Interviewer: Let's put both sequences down first. The target is an RNA-binding protein from a Bacteroidota bacterium: MRRSNTQSLSEVLKQYIEENRMERKLKEVDIVQGWENLLGKTIARYTRNIYIRNRILYVEITSAVVKNELFLMREEICRRINENAGDEMITRIVFK
The binder is a nanobody, numbered straight along its chain, and it starts as: EVQLVESGGGLVQPGGSLRLSCTASGMLSFLYKMGWYRQAPGNQRELAATIYFNIFKNYADSVKGRFTISRDKNTVYLQMNSLKPEDTAVYYCHLEERRGRGGNVDYWGQGTQVTVSS

Co-folded model of the target and the binder:
């Protein structure tokens, strides 16, 4: 039968690329959902919004004092997030 | 590996003061909570004070207003004023390193004796 589903090399590469994109999106969700586990309930109580865009983690903190403390530690927090993800998922953190 | 070195315990009369210190080393990150727990003979180990980032401080009700916790980098201090006989205990430095994945890890110092007696 000549109607077998044969994929071209370019179709296999496209499917591979899409699967990797989906995997990265799932890791991004895990990072956002893991914020409380990493920083603790006390910090989570001051976190209004958290999301990733263009490999930057955006975090809205409702207290200027807490925001300043987190800002001072932003590089270590970033490193720990990437270590937990097993990949360099974010390049920096922006506190709003 | 994390090591905690405590100092500052001793014998003091009621109403006196002591300052405990604990220096931590070997942490993989600076995302950690530090504090002091105490245990009198025959009792369970109980919280005295904790500090997380230099702004989140918690105290047991029995020590509020008399004890003050503070932190300078990797060293935590417990200033104990107006000491009472019931404050007599072994005081343990505690560090909780936040890992996120796989849970947090707890470390304990060897303990330092505080005795409040006339």
């Amino acid at each position: 039968m000549r109607r077998s589903n044969t994929q071209s090399l370019s179709e296999v590469l496209k499917q591979y690329i899409e699967e990797n994109r989906m995997e990265r999106k799932l890791k991004e969700v895990d990072i956002v959902q893991g914020w409380e586990n990493l920083l603790g309930k006390t910090i989570a109580r001051y976190t209004r919004n958290i999301y990733i865009r263009n490999r930057i983690l955006y975090v809205e903190i409702t207290s200027a004092v807490v925001k300043n403390e987190l800002f001072l530690m932003r590089e270590e927090i970033c490193r720990r997030i990437n270590e937990n993800a097993g990949d360099e998922m974010i390049t920096r953190i922006v506190f709003k | 590996e994390v090591q905690l070195v405590e100092s500052g315990g001793g014998l003091v009369q009621p109403g006196g003061s002591l300052r405990l210190s604990c220096t931590a080393s070997g942490m993989l990150s600076f995302l950690y909570k530090m504090g002091w727990y105490r245990q009198a003979p025959g009792n369970q180990r109980e919280l005295a004070a904790t500090i997380y980032f230099n702004i989140f401080k918690n105290y047991a009700d029995s020590v509020k207003g008399r004890f003050t916790i503070s932190r300078d980098k990797n060293t935590v201090y417990l200033q104990m004023n107006s000491l009472k006989p019931e404050d007599t205990a072994v005081y343990y430095c505690h560090l909780e390193e936040r890992r996120g994945r796989g849970g947090n890890v707890d470390y304990w110092g060897q303990g330092t004796q505080v005795t409040v007696s006339s």
Where does it sit?

Designer: On a mostly helical face of the target. The middle is greasy, with the target's L38, L39, I43, V66, L70, M73 and I77. Charged residues lie around it: the target's E69, E76, R79 and R80. All three binder loops, CDR1, CDR2 and CDR3, reach this face. The structures are computed, and so is every rise, fall or standstill in affinity we discuss; none of it is measured.

Interviewer: The first step makes three replacements at once, L28->W and S29->A in CDR1 and F53->S in CDR2. How does predicted affinity change?

Designer: Predicted affinity falls, so the starting design remains the running best. Before the change, the binder's F53 packs against the target's L39, I43, E69, L70 and M73, while S29 hydrogen-bonds to the target's R80 and L28 only grazes the surface. Afterwards the model gives no dependable placement. Serine is too small and polar to fill a greasy site as phenylalanine does, which may contribute, but the three replacements can't be separated.

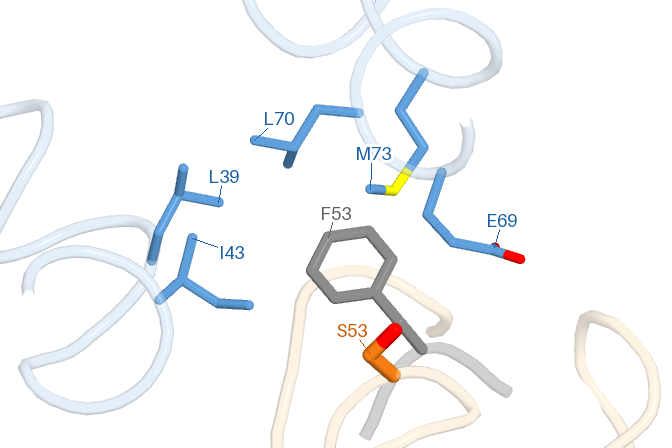
F53->S, with the old side chain in gray, the new one in orange and the target's L39, I43, E69, L70 and M73 in blue. The close-ups each come from a single predicted structure, whose polar contacts are dashed; the discussion ignores those that don't recur across predictions.

Interviewer: Now a version that differs from the running best only by E97->L, in CDR3. How does its affinity compare?

Designer: Higher than the reference, by prediction, and it becomes the running best. Oddly, neither the old glutamate nor the new leucine holds a steady contact with the target. The shifts are elsewhere: the binder's S29 now hydrogen-bonds to the target's E76, and L31 also packs on M73 and E76, while R98 loses its packing on L38. The contacts at 97 don't explain the gain.

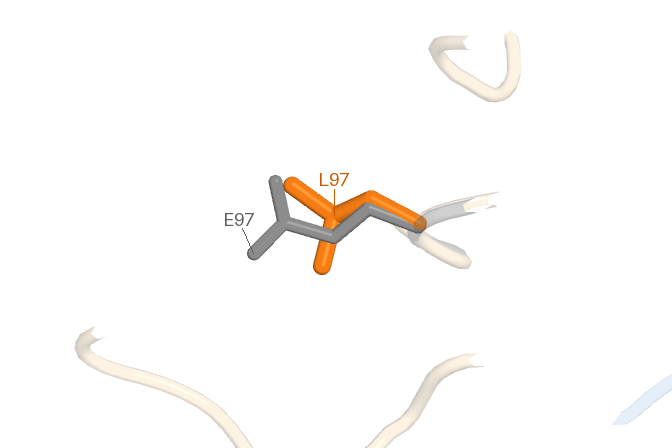
E97->L, with no target residue close enough to be drawn.

Interviewer: Any binding benefit from L28->E, in CDR1?

Designer: No benefit and no harm, the prediction says, so the running best keeps its leucine. L28 barely meets the target's E76. With glutamate there, the binder's backbone at 28 hydrogen-bonds to the target's R79, but the side chain itself makes no steady contact. That may be why so large a change in chemistry counts for so little.

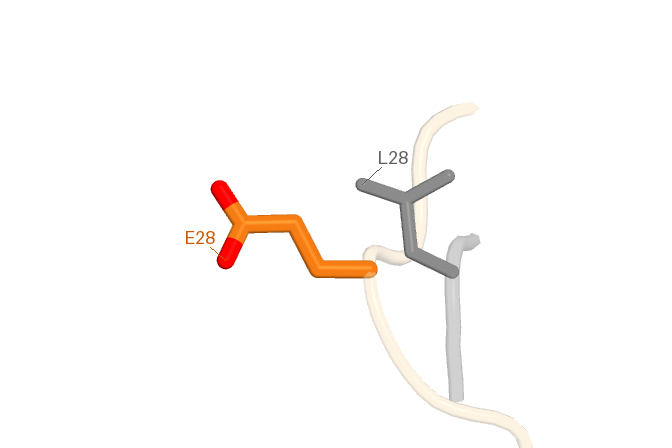
L28->E, with no target residue close enough to be drawn.

Interviewer: The next step combines I55->T and F56->Y in CDR2 with R98->Y and R99->L in CDR3. What happens to predicted affinity?

Designer: Predicted affinity falls a long way, and the running best stands. The binder's I55 packs on the target's V65, V66 and E69, and F56 on T42, I43, Y46 and V66. R98 hydrogen-bonds to the backbone of the target's N37 and L38, and the backbone of R99 bonds to N84. With all four replaced, the predicted docking is no longer reliable. Two greasy side chains become more polar in a greasy area, a plausible part of the loss, though no single replacement can be blamed.

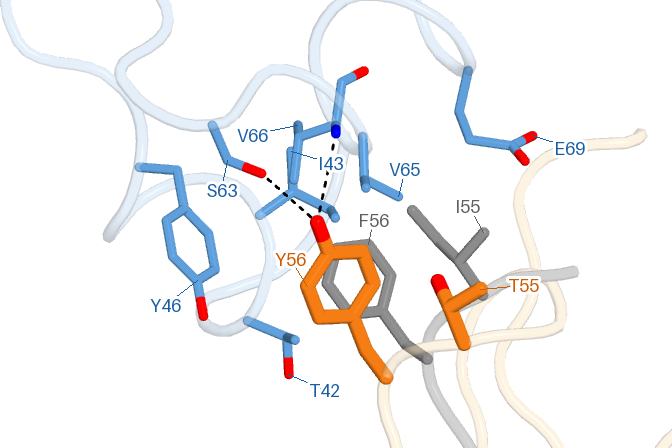
I55->T and F56->Y, near the target's T42, I43, Y46, S63, V65, V66 and E69.

Interviewer: Imagine the running best with only L31->M, in CDR1. How does it compare?

Designer: Much lower predicted affinity than the reference, so L31 stays. This leucine packs on the target's L39, M73, E76, I77 and R80, a central position. Methionine is also greasy and of similar size, yet the model can't place the variant with confidence. The contacts show how busy the position is, but not why methionine fails here.

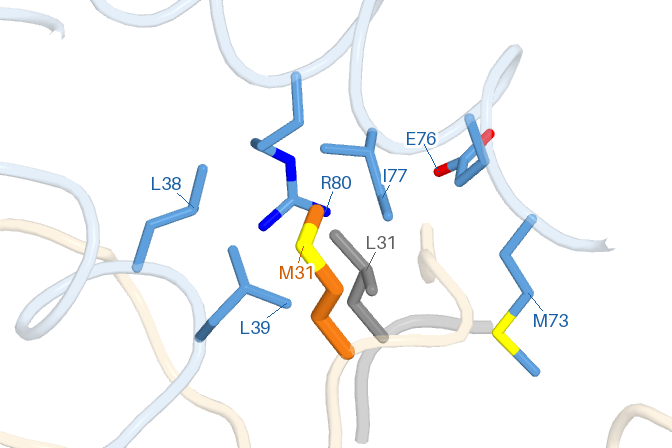
L31->M, near the target's L38, L39, M73, E76, I77 and R80.

Interviewer: Is there any benefit from F30->A, also in CDR1?

Designer: None; it is a large predicted liability, and F30 is retained. The phenylalanine packs on the target's M73, and alanine has far less surface to offer. That may matter, but one lost contact looks small beside so big a drop, and the variant has no trustworthy pose to inspect.

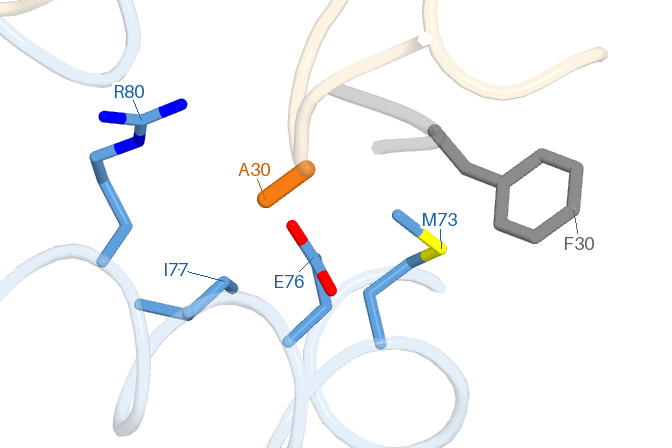
F30->A, laid onto the earlier design's pose, near the target's M73, E76, I77 and R80.

Interviewer: And F56->W in CDR2, on its own. How does predicted affinity move?

Designer: Predicted affinity falls steeply, and the running best is unchanged. The binder's F56 packs among the target's T42, I43, Y46 and V66. Tryptophan is still aromatic and greasy but bulkier, so the likeliest inference is that the space suits phenylalanine's size. The predicted complex loses its definition.

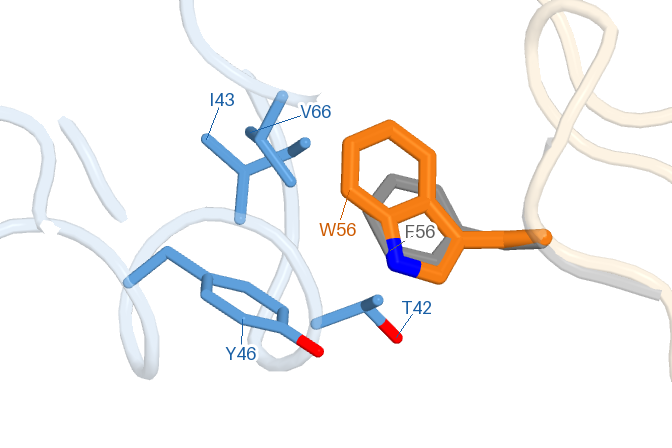
F56->W, laid onto the earlier design's pose, near the target's T42, I43, Y46 and V66.

Interviewer: Consider the running best with F30->S in CDR1 and N54->H, I55->L and F56->L in CDR2. How does its affinity compare?

Designer: Far lower than the reference, by prediction, so none of the four is kept. F30 touches the target's M73, I55 covers V65, V66 and E69, and F56 fills the area around I43 and Y46; N54 has no steady contact to lose. Leucine keeps position 56 greasy but gives up the ring, which may hurt. Still, the four changes arrive together, and the model finds no firm arrangement for them.

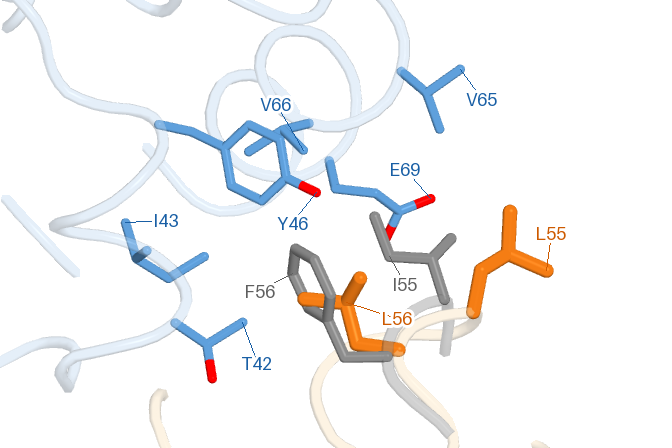
I55->L and F56->L, laid onto the earlier design's pose, near the target's T42, I43, Y46, V65, V66 and E69.

Interviewer: Any benefit from L28->I in CDR1?

Designer: None: a large predicted loss, and L28 stays. That is surprising, since the two side chains are equally greasy and the same size, and L28 barely brushes the target's E76. The contacts don't account for the result.

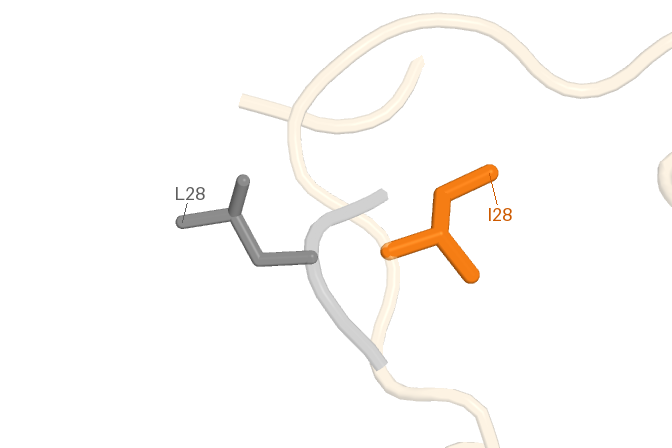
L28->I, laid onto the earlier design's pose, with no target residue close enough to be drawn.

Interviewer: Y52->N in CDR2 comes next. What change in predicted affinity does it bring?

Designer: Predicted affinity falls sharply, and Y52 is retained. The tyrosine packs on the target's L39 and its side chain hydrogen-bonds to that residue's backbone. Asparagine is polar too, but smaller and without a ring, so it probably covers less of L39. With no secure pose for the variant, that remains a guess.

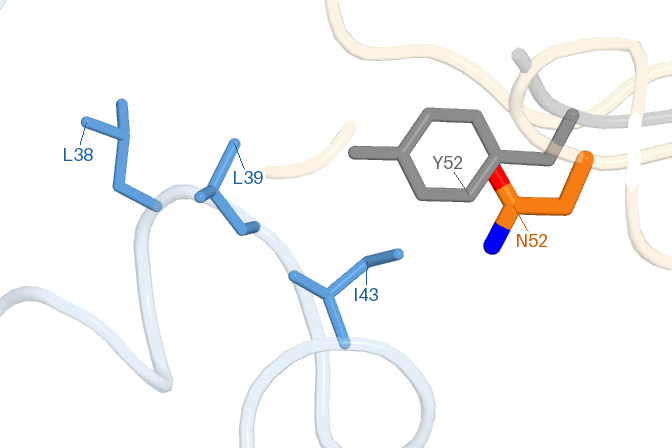
Y52->N, near the target's L38, L39 and I43.

Interviewer: Now a version with L31->V in CDR1 and G100->R and R101->M in CDR3. How does it compare with the running best?

Designer: Much lower predicted affinity, so the running best carries on. L31 sits at the greasy center, against the target's L39, M73 and I77. G100 lightly touches N37, L38 and N84, and R101 packs on N84 and hydrogen-bonds to its backbone. Valine is shorter than leucine and may reach less of that center, but the step doesn't isolate it, and the docking becomes uncertain.

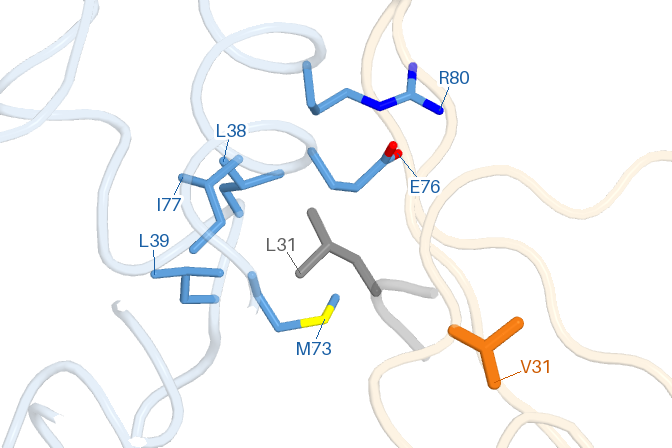
L31->V, laid onto the earlier design's pose, near the target's L38, L39, M73, E76, I77 and R80.

Interviewer: Does R99->H in CDR3 help?

Designer: No, it's a predicted liability, though not among the heaviest, and R99 stays. The arginine's backbone hydrogen bond to the target's N84 gives way to a faint touch on N84 and R80. Nearby, the binder's R98 loses its bond to the backbone of L38, but gains packing on G40 and a backbone bond to R80, and F53 regains L39. On balance, the lost hydrogen bonds may outweigh the gains.

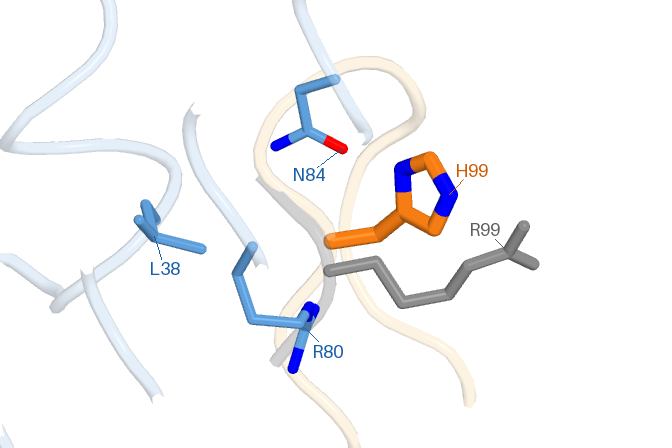
R99->H, near the target's L38, R80 and N84.

Interviewer: Four replacements again: S29->G and F30->V in CDR1, Y52->R and F53->E in CDR2. Where does predicted affinity go?

Designer: Predicted affinity falls by a large margin, and all four are dropped. S29 hydrogen-bonds to the target's E76, F30 packs on M73, Y52 holds L39, and F53 packs on I43, E69, L70 and M73. Glutamate at 53 would bring a negative charge to a greasy area beside the target's own negative E69, a likely problem. The other three may share the blame, and the model offers no solid pose.

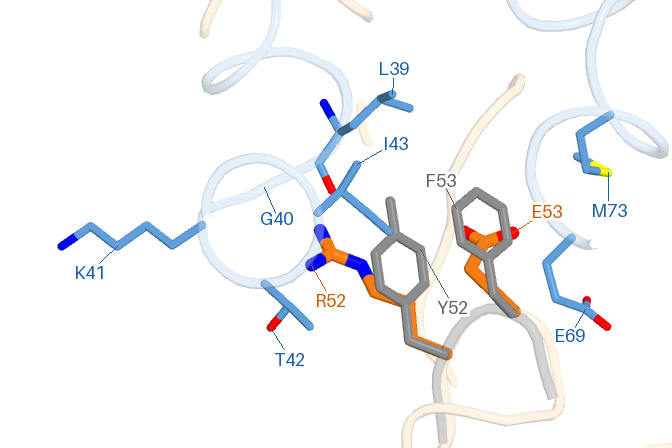
Y52->R and F53->E, laid onto the earlier design's pose, near the target's L39, G40, K41, T42, I43, E69 and M73.

Interviewer: Take the running best and make only L31->E, in CDR1. How does the affinity compare?

Designer: Far lower than the reference, the model predicts, so L31 remains. The leucine's neighbors include the target's L39, M73 and I77. A charged side chain is poorly suited to such greasy company, and although the target's R80 is close, so is its negative E76. No convincing complex is predicted.

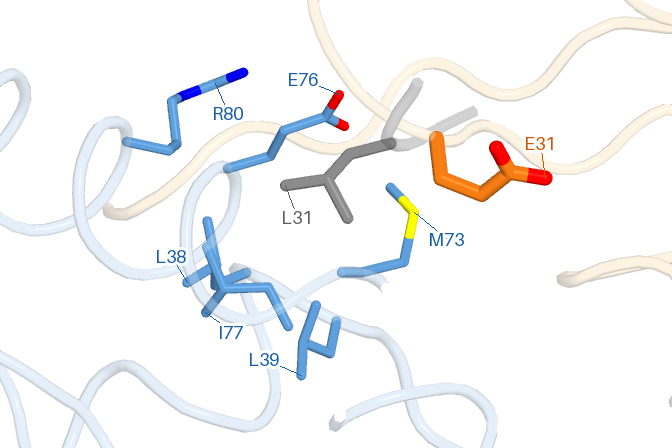
L31->E, near the target's L38, L39, M73, E76, I77 and R80.

Interviewer: Any benefit from N54->R in CDR2?

Designer: Yes, a predicted benefit, and R54 joins the running best. The asparagine has no steady contact. The arginine packs on the target's E69 and forms a salt bridge with it, and the binder's backbone there hydrogen-bonds to the same residue. Opposite charges meeting is the natural explanation. Elsewhere, F53 regains L39, and the backbones of L28 and F30 bond to the target's R79 and E76.

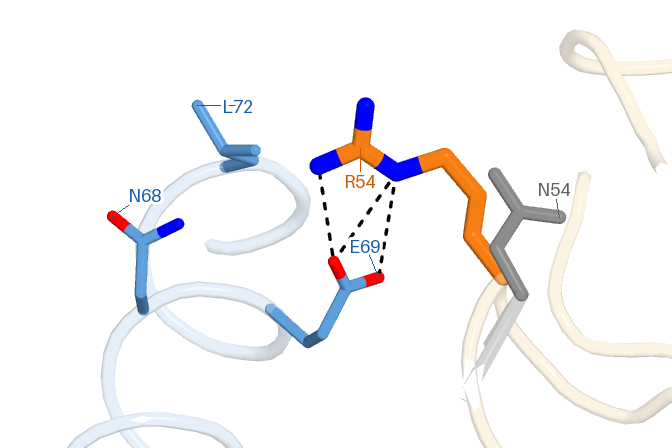
N54->R, near the target's N68, E69 and L72.

Interviewer: On that background, a step joins L28->E and K33->P in CDR1 with Y52->E in CDR2. What happens to predicted affinity?

Designer: Predicted affinity rises, and all three are carried forward. E28 now packs on the target's M73 and E76. Position 33 has no steady contact before or after. E52 barely touches L39 and T42, so tyrosine's packing and hydrogen bond there are gone. In return, the binder's R98 hydrogen-bonds to the backbone of L39 and Y32 bonds to R80, while S29, F30 and L31 lose contacts with E76. R98 may make up for part of what Y52 gave, but the gain belongs to the trio.

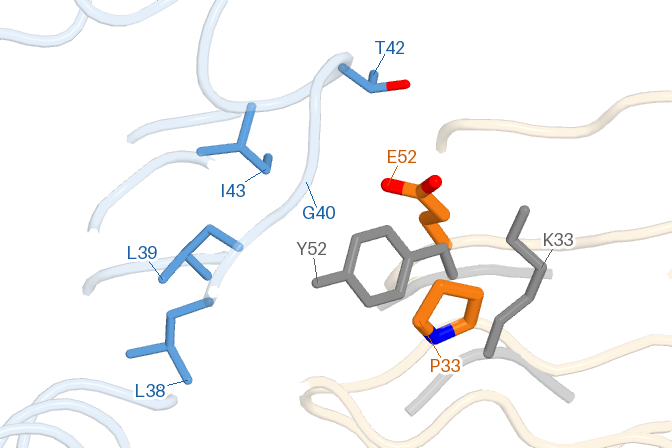
K33->P and Y52->E, near the target's L38, L39, G40, T42 and I43.

Interviewer: Next, F56->M in CDR2 with G100->D and R101->Y in CDR3. How does this version compare?

Designer: Much lower predicted affinity than the running best, which stays as it is. F56 packs on the target's T42, Y46 and V66. G100 and R101 only skim the target, around N84 and, for G100, also G34, N37 and L38. Methionine is greasy but has no ring, a possible weakness at 56, though the step can't single it out. The predicted placement is again unreliable.

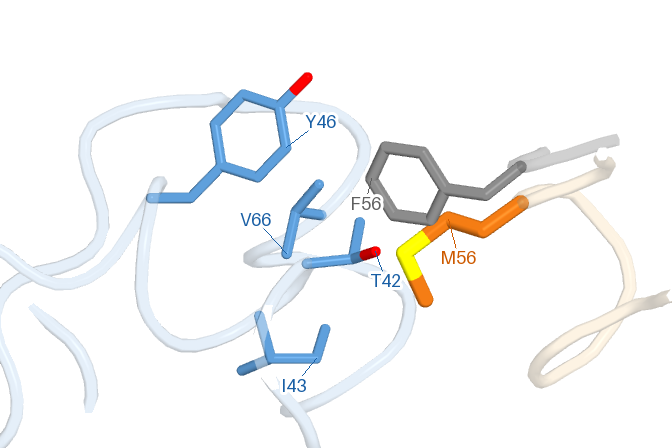
F56->M, near the target's T42, I43, Y46 and V66.

Interviewer: And F30->A and L31->M in CDR1 together with R99->T and G100->L in CDR3. Any benefit?

Designer: Yes, a predicted benefit, and all four enter the running best. L100 goes from glycine's light touch to packing on the target's I31, G34, L38, N84 and A85, with backbone bonds to N37 and N84. M31 packs on L38, L39, E76, I77 and R80, and A30 still meets M73. T99 trades the bond to N84 for a backbone-to-backbone bond with L38. The binder's E28 now forms salt bridges with R79 and R80, though Y32 loses its bond to R80. The new greasy surface at 100 is a reasonable explanation, but the four aren't separated. F30->A and L31->M each fail alone on an earlier background, so their effect seems to depend on their surroundings.

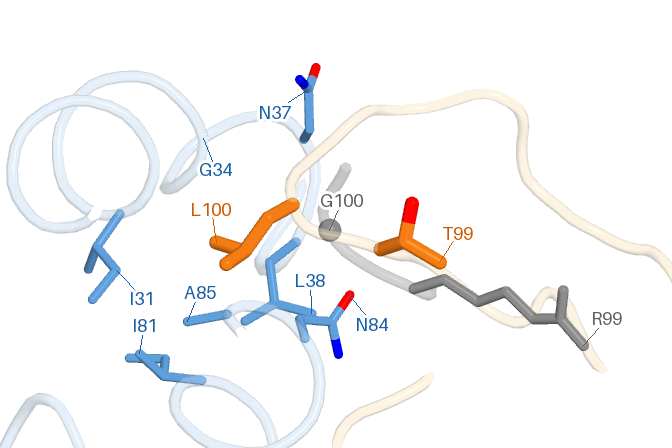
R99->T and G100->L, near the target's I31, G34, N37, L38, I81, N84 and A85.

Interviewer: So which design comes out on top?

Designer: This last one, predicted to be far better than the start and with a confidently modelled interface. It carries E28, A30, M31, P33, E52, R54, L97, T99 and L100: EVQLVESGGGLVQPGGSLRLSCTASGMESAMYPMGWYRQAPGNQRELAATIEFRIFKNYADSVKGRFTISRDKNTVYLQMNSLKPEDTAVYYCHLELRTLRGGNVDYWGQGTQVTVSS

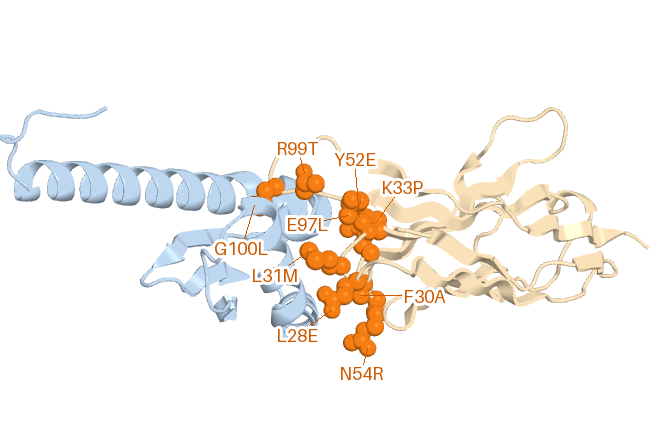
The whole final complex, target in pale blue and binder in pale orange, with the side chains that differ from the start as orange spheres.

Interviewer: What does this target want from a binder?

Designer: The predictions favor a greasy core with charges matched around it. At 56, keep phenylalanine against the target's T42, I43, Y46 and V66: tryptophan fails alone, and tyrosine, leucine and methionine all fail in company. Phenylalanine at 53 and isoleucine at 55 also look worth keeping, though their replacements were only tried in groups. Position 31 needs a greasy side chain, never a charge; leucine serves the earlier designs, and methionine works only alongside its partners.

Around the edge, arginine at 54 is the clearest single lesson, because it pairs with the target's E69. Glutamate at 28 is neutral alone but ends up facing R79 and R80. In CDR3, arginine at 98 holds the target's L38 and L39, and leucine at 100 fills space near I31 and A85, while arginine or aspartate at 100 appears only in failing groups.

Avoid negative charge near E69, and avoid judging positions 30, 31 and 52 in isolation, since what suits them shifts with the rest of the binder. Some results, such as leucine at 97 helping and isoleucine at 28 failing, remain unexplained by the contacts.